Reshaping a minibinder against a clostridial ferritin-like protein

The binder covered a helical surface of a ferritin-like domain-containing protein from Clostridia, where aromatic and aliphatic side chains lay among charged ones. The binder itself had 64 residues and three helices. All structures and binding outcomes described here were computed, not measured.

Target sequence: MDEKQVVQTLSWFYSLELGQVDLYNAQSHQVEDIYLKKALQRIAVIEQQHVDNMAAEIKKRGYNPSPVGDILGPFIARITGSVVGYAGPIAILRTDIAVEEKAMRDYKDFILKSGHDEHLFDLLWSNLLDEDFHTAWFANKLRELEKNQGKLHPGFVRH

Starting binder: MEKSLDELIKEYVEAAAELDFEKKKKAYKEIFRIAIESGLEDEYLDTISAKISKYFDEYLKEKQ

At the start, the binder's first helix set Y12 against target L129, D130 and F133. Its second helix paired K24 and K29 with target D130 and D122, and its third laid F56 and L60 against target A39 and W137. Each design was made from the running best, initially this starting binder.

1. F21I and K24N, together in helix 2, ranked lower than the start. Binder F21 had only grazed target N53, whereas K24 had formed a salt bridge with target D130. The variant could not be placed reliably. Losing the charge pair was a plausible cause, but the two swaps were not separated.

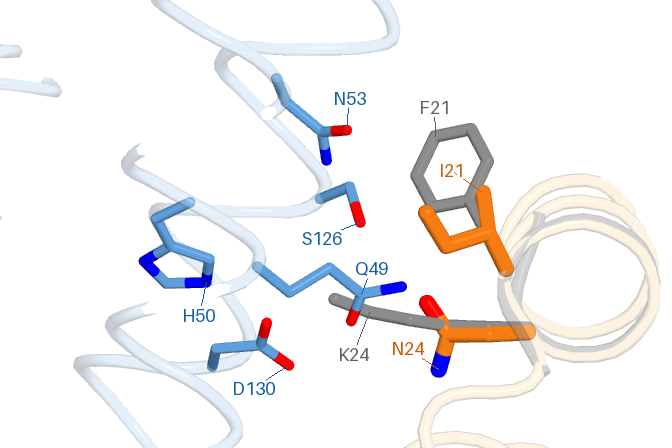
F21I and K24N overlaid on the earlier pose near target N53 and D130, with old side chains gray, new ones orange and target residues blue. The close-ups each come from a single predicted structure, whose polar contacts are dashed; a bond that most other predictions lack is treated as absent in the text.

2. D46A, in helix 3, gave a better predicted binder and became the running best. Neither aspartate nor alanine touched the target consistently, and binder Y28 lost its packing against target D122. The contacts did not explain the gain, though alanine generally suits a helix better than aspartate does.

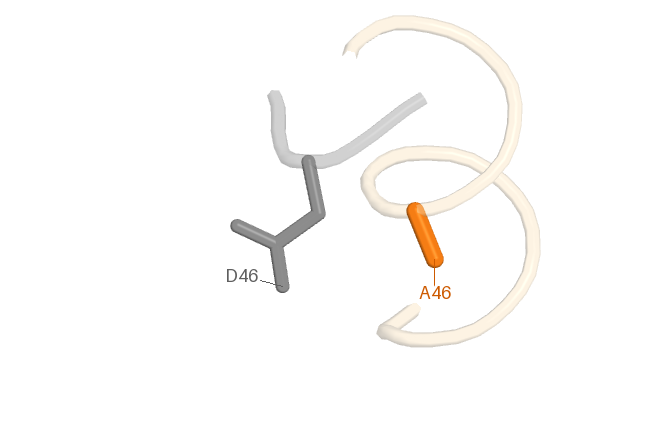
D46A, with no target residue near enough to be drawn.

3. L60M lowered the predicted affinity and was dropped. The leucine, late in helix 3, had rested against target K38, A39 and W137, but with methionine no dependable binding arrangement emerged. A branched side chain may have fitted this patch better than a flexible one.

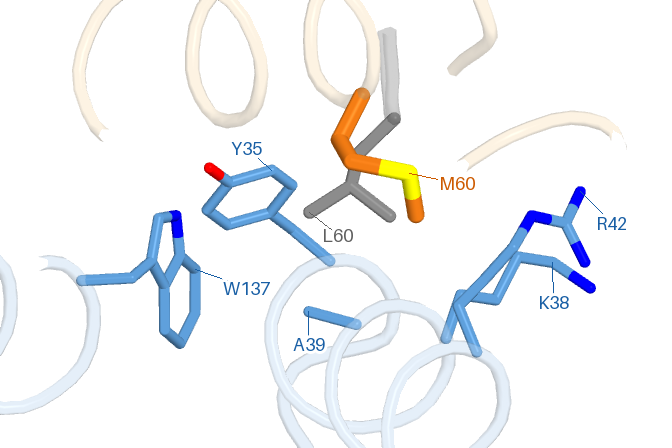
L60M beside target K38, A39 and W137.

4. D57M, also in helix 3, was inferior by the score. The aspartate had only brushed target W137, and the variant's position on the target was uncertain, so the contacts offered little explanation.

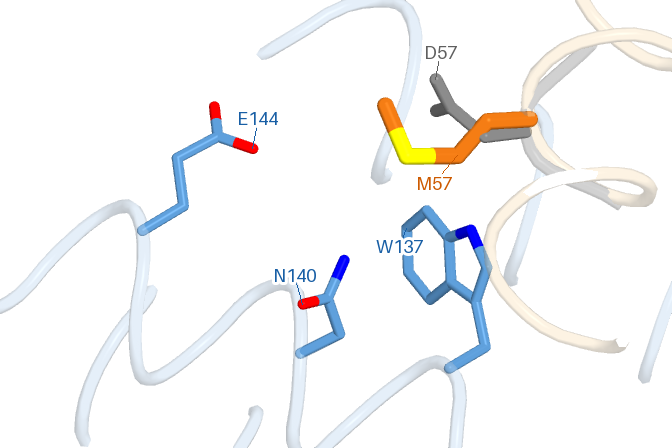
D57M overlaid on the earlier pose, near target W137, N140 and E144.

5. With S53R, the design ranked lower. In the running best, this helix 3 serine lay against target A136 and hydrogen-bonded to target N140. The variant had no trustworthy placement, perhaps because arginine was too large for such a close approach between helices.

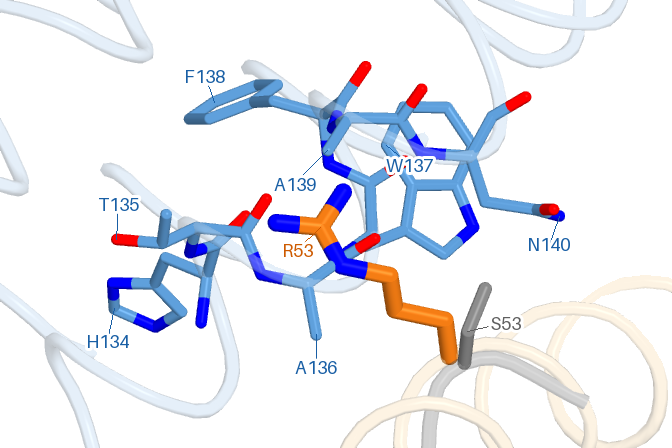
S53R overlaid on the earlier pose, near target A136, W137 and N140.

6. F32W left the predicted affinity about the same and was not kept. Either ring reached from helix 2 to target W125, and binder Y28 regained its packing against target D122. The larger ring apparently offered little that phenylalanine did not.

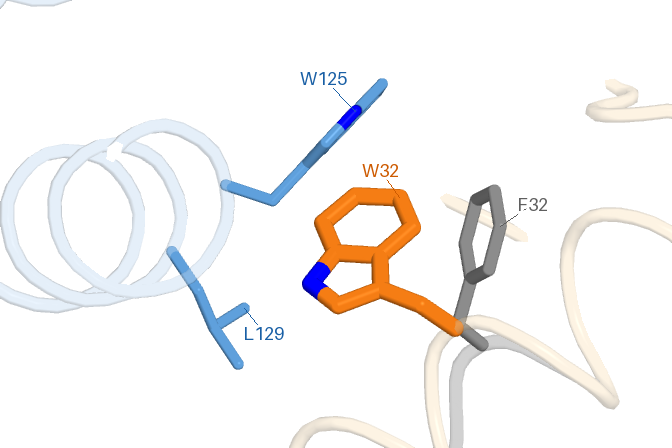
F32W beside target W125 and L129.

7. Y59K with K61A made a poorer predicted binder. Near the end of helix 3, Y59 had lightly touched target R42, and K61 had leaned on target Y35. No reliable complex was obtained. Either a new positive charge near R42 or lost packing against Y35 could have been responsible.

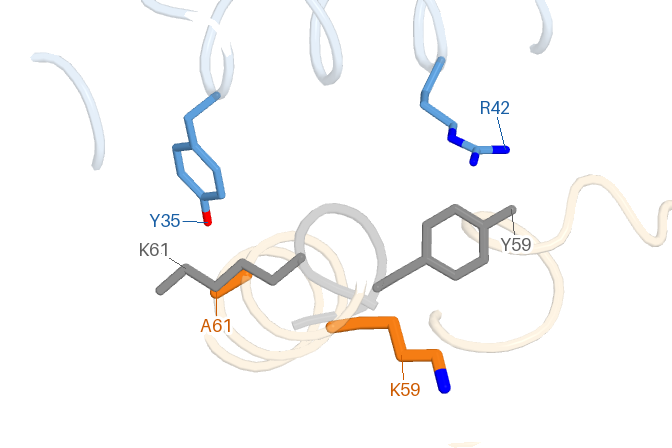
Y59K and K61A with target Y35 and R42.

8. S53Q ranked far lower than the running best. Serine's contacts with target A136 and N140 gave way to an uncertain binding mode. Since neutral glutamine and charged arginine had both fared badly, size seemed a likelier problem than charge.

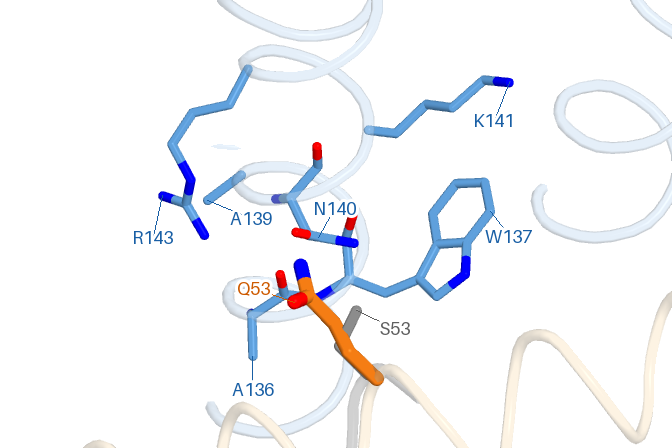
S53Q overlaid on the earlier pose, near target A136, W137 and N140.

9. Predicted affinity was lower after Y12D in helix 1. Tyrosine had covered target L129 and F133 while hydrogen-bonding to target D130. The variant could not be positioned with confidence, but aspartate presumably gave up that packing and brought a negative charge close to D130.

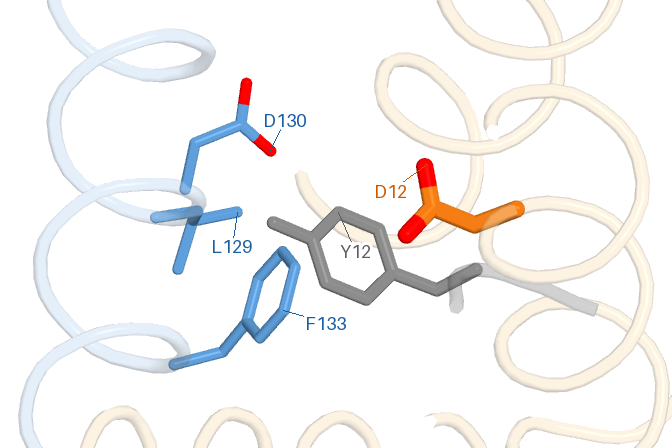
Y12D with target L129, D130 and F133.

10. L60F proved inferior by the score. Leucine's packing against target K38, A39 and W137 was replaced by no convincing arrangement. Together with the methionine result, this suggested that the patch needed a particular shape as well as a nonpolar side chain.

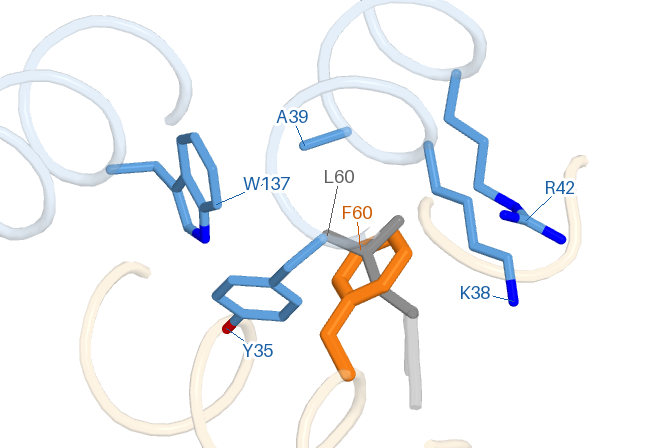
L60F beside target K38, A39 and W137.

11. K24H yielded a far poorer predicted binder, so the running best still carried only D46A. Lysine had formed the salt bridge to target D130, and the variant's placement was unresolved. Histidine, like the earlier asparagine, probably lacked the reach and positive charge to replace it.

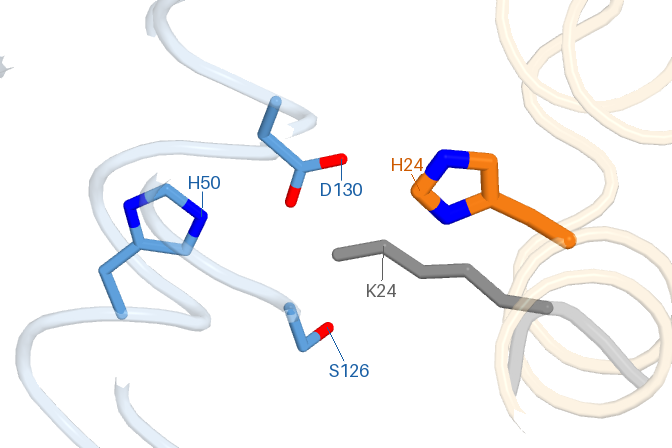
K24H near target H50, S126 and D130.

12. V13W ranked far higher and was carried forward. Valine in helix 1 had made no steady contact, whereas tryptophan reached target F133, taking over that contact from binder Y12. Y12 gained a hydrogen bond to the backbone of target S126, the backbone of binder L19 bonded to target Q49, and binder F21 met target L123. The large ring probably covered exposed nonpolar surface and helped its neighbours settle.

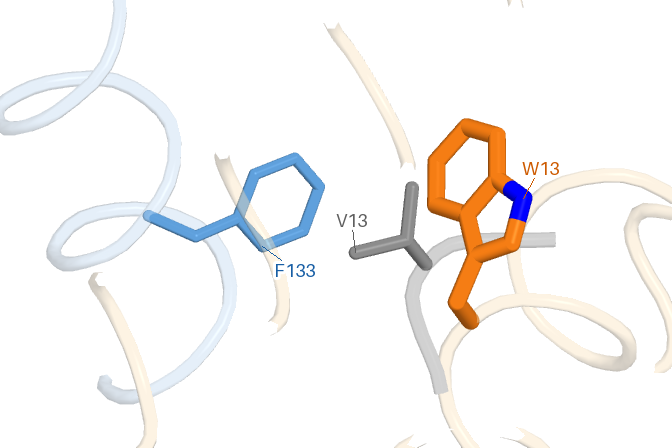
V13W beside target F133.

13. S53A was superior by the score and joined the running best. Alanine kept serine's packing against target A136 and W137 but gave up a hydrogen bond, which by then went to the W137 backbone. Elsewhere, binder Y12 gained a hydrogen bond to target S126, and binder I48 reached target L129. Smallness appeared to matter more here than a hydroxyl group.

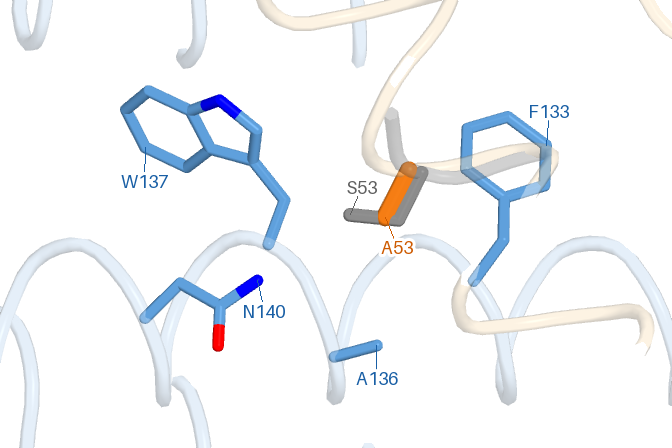
S53A with target A136, W137 and N140.

14. S49M, in helix 3, gave far lower predicted affinity. Serine had hydrogen-bonded to target D132 and touched both D132 and F133. Methionine kept that packing and added target L129, but lost the bond. Among other rearrangements, binder Y12 lost its hydrogen bonds to target S126, while binder K24 gained one. Covering an acidic group without a polar partner may have cost more than the added packing returned.

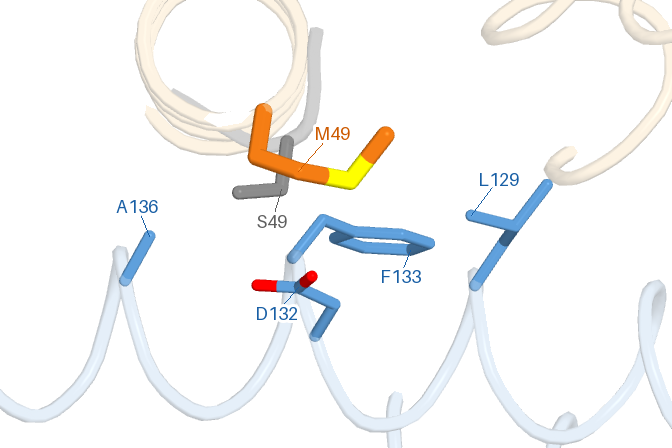
S49M among target L129, D132 and F133.

15. Y28A produced a better predicted binder, the new running best. The helix 2 tyrosine had lain against target D122 and W125. Alanine instead touched target S126 and made a backbone hydrogen bond to W125. Binder Y12 and L19 exchanged some contacts, and I48 left target L129. Removing the ring may have let helix 2 sit closer.

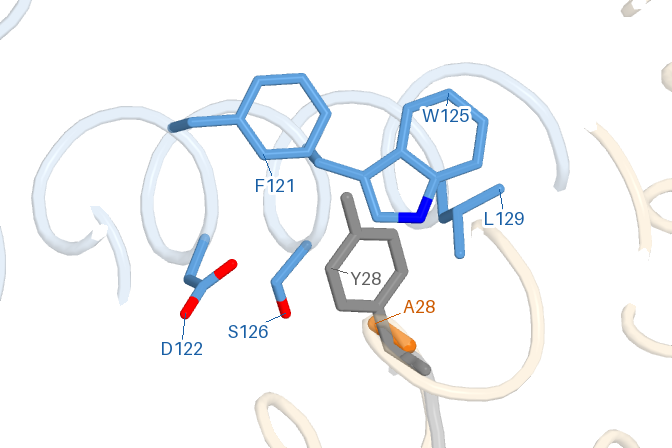
Y28A near target D122, W125 and S126.

16. K24R and E41S together ranked higher, and both were kept. Arginine preserved lysine's packing and salt bridge with target D130 and added a hydrogen bond to target Q49, as its broad charged group allows. Binder position 41, in a loop, made no lasting contact before or after. Nearby, however, binder L40 met target W125, D42 formed a salt bridge with target K108, and L45 touched target D132. Either swap could have supplied the gain.

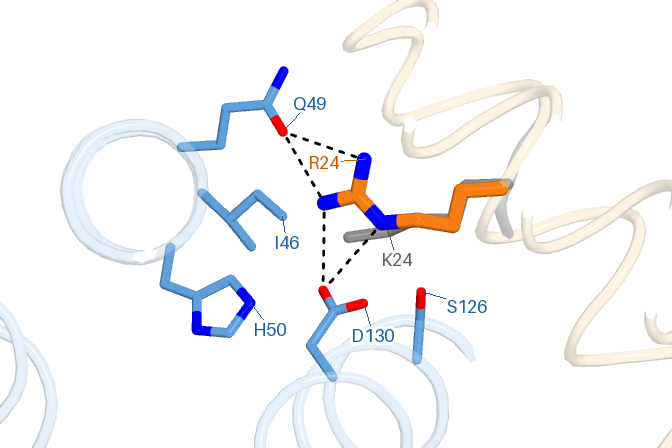
K24R with target Q49 and D130.

17. The F21N design was far inferior by the score. Phenylalanine had spanned target N53 and L123, while asparagine only hydrogen-bonded to N53. The binder shifted, and its K25 lost contact with target D122 and S126. The ring seemed to have braced helix 2 in a way that a small polar group could not.

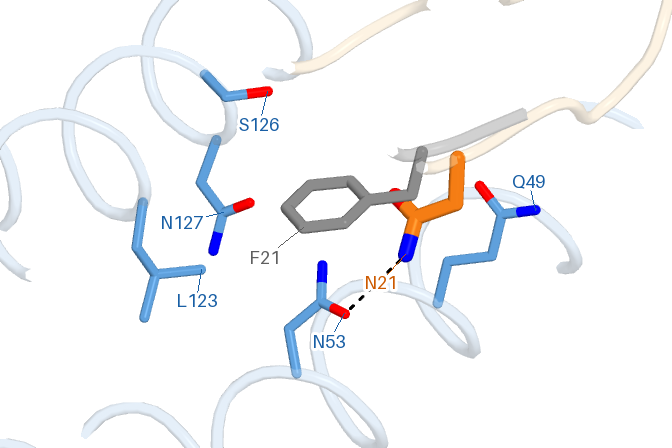
F21N near target N53, L123 and S126.

18. L19W, in the loop after helix 1, ranked far lower. Tryptophan kept leucine's packing against target R42 and V45 and added I46, but the backbone hydrogen bond to target Q49 disappeared. Binder W13 also left target F133, and binder Y12 and R24 each lost some contact with target D130. The extra bulk probably disturbed the surrounding interface.

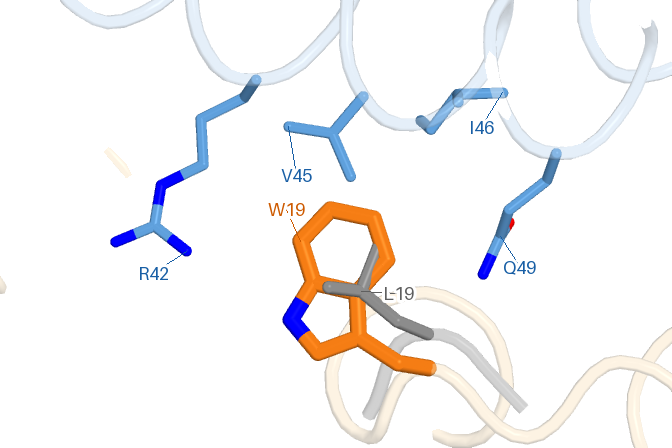
L19W beside target R42, V45, I46 and Q49.

The best design overall carried V13W, K24R, Y28A, E41S, D46A and S53A. It ranked far higher than the start, and its interface was predicted with confidence.

Final binder: MEKSLDELIKEYWEAAAELDFEKRKKAAKEIFRIAIESGLSDEYLATISAKIAKYFDEYLKEKQ

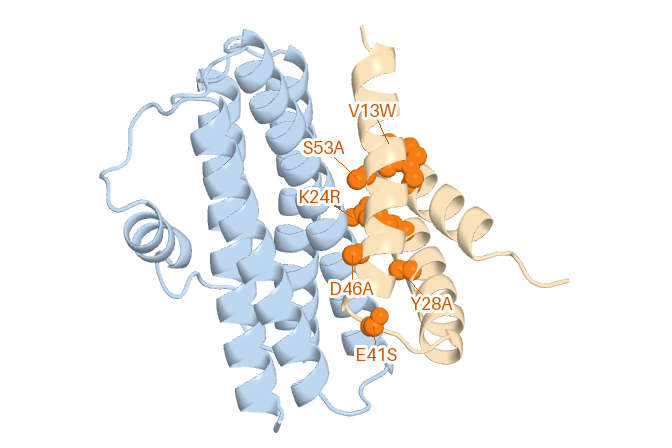
The final complex, with the target pale blue, the binder pale orange and side chains that differ from the start as orange spheres.

The predictions favored aromatic cover of target L129 and F133, supplied by binder Y12 and W13, and a long, positively charged side chain at binder position 24 facing target D130. They preferred phenylalanine at binder position 21, against target N53 and L123, and leucine at binder positions 19 and 60. Binder F56 lay against target F133 and W137 but was never varied, while either phenylalanine or tryptophan served at binder position 32.

Where the helices came close, the predictions favored small binder residues: alanine at 28 and 53, and a serine at 49 able to hydrogen-bond to target D132. The changes to avoid in the binder were added bulk at 19, 49 or 53, a reshaped side chain at 60, loss of the ring at 12 or 21, and loss of the positive charge at 24.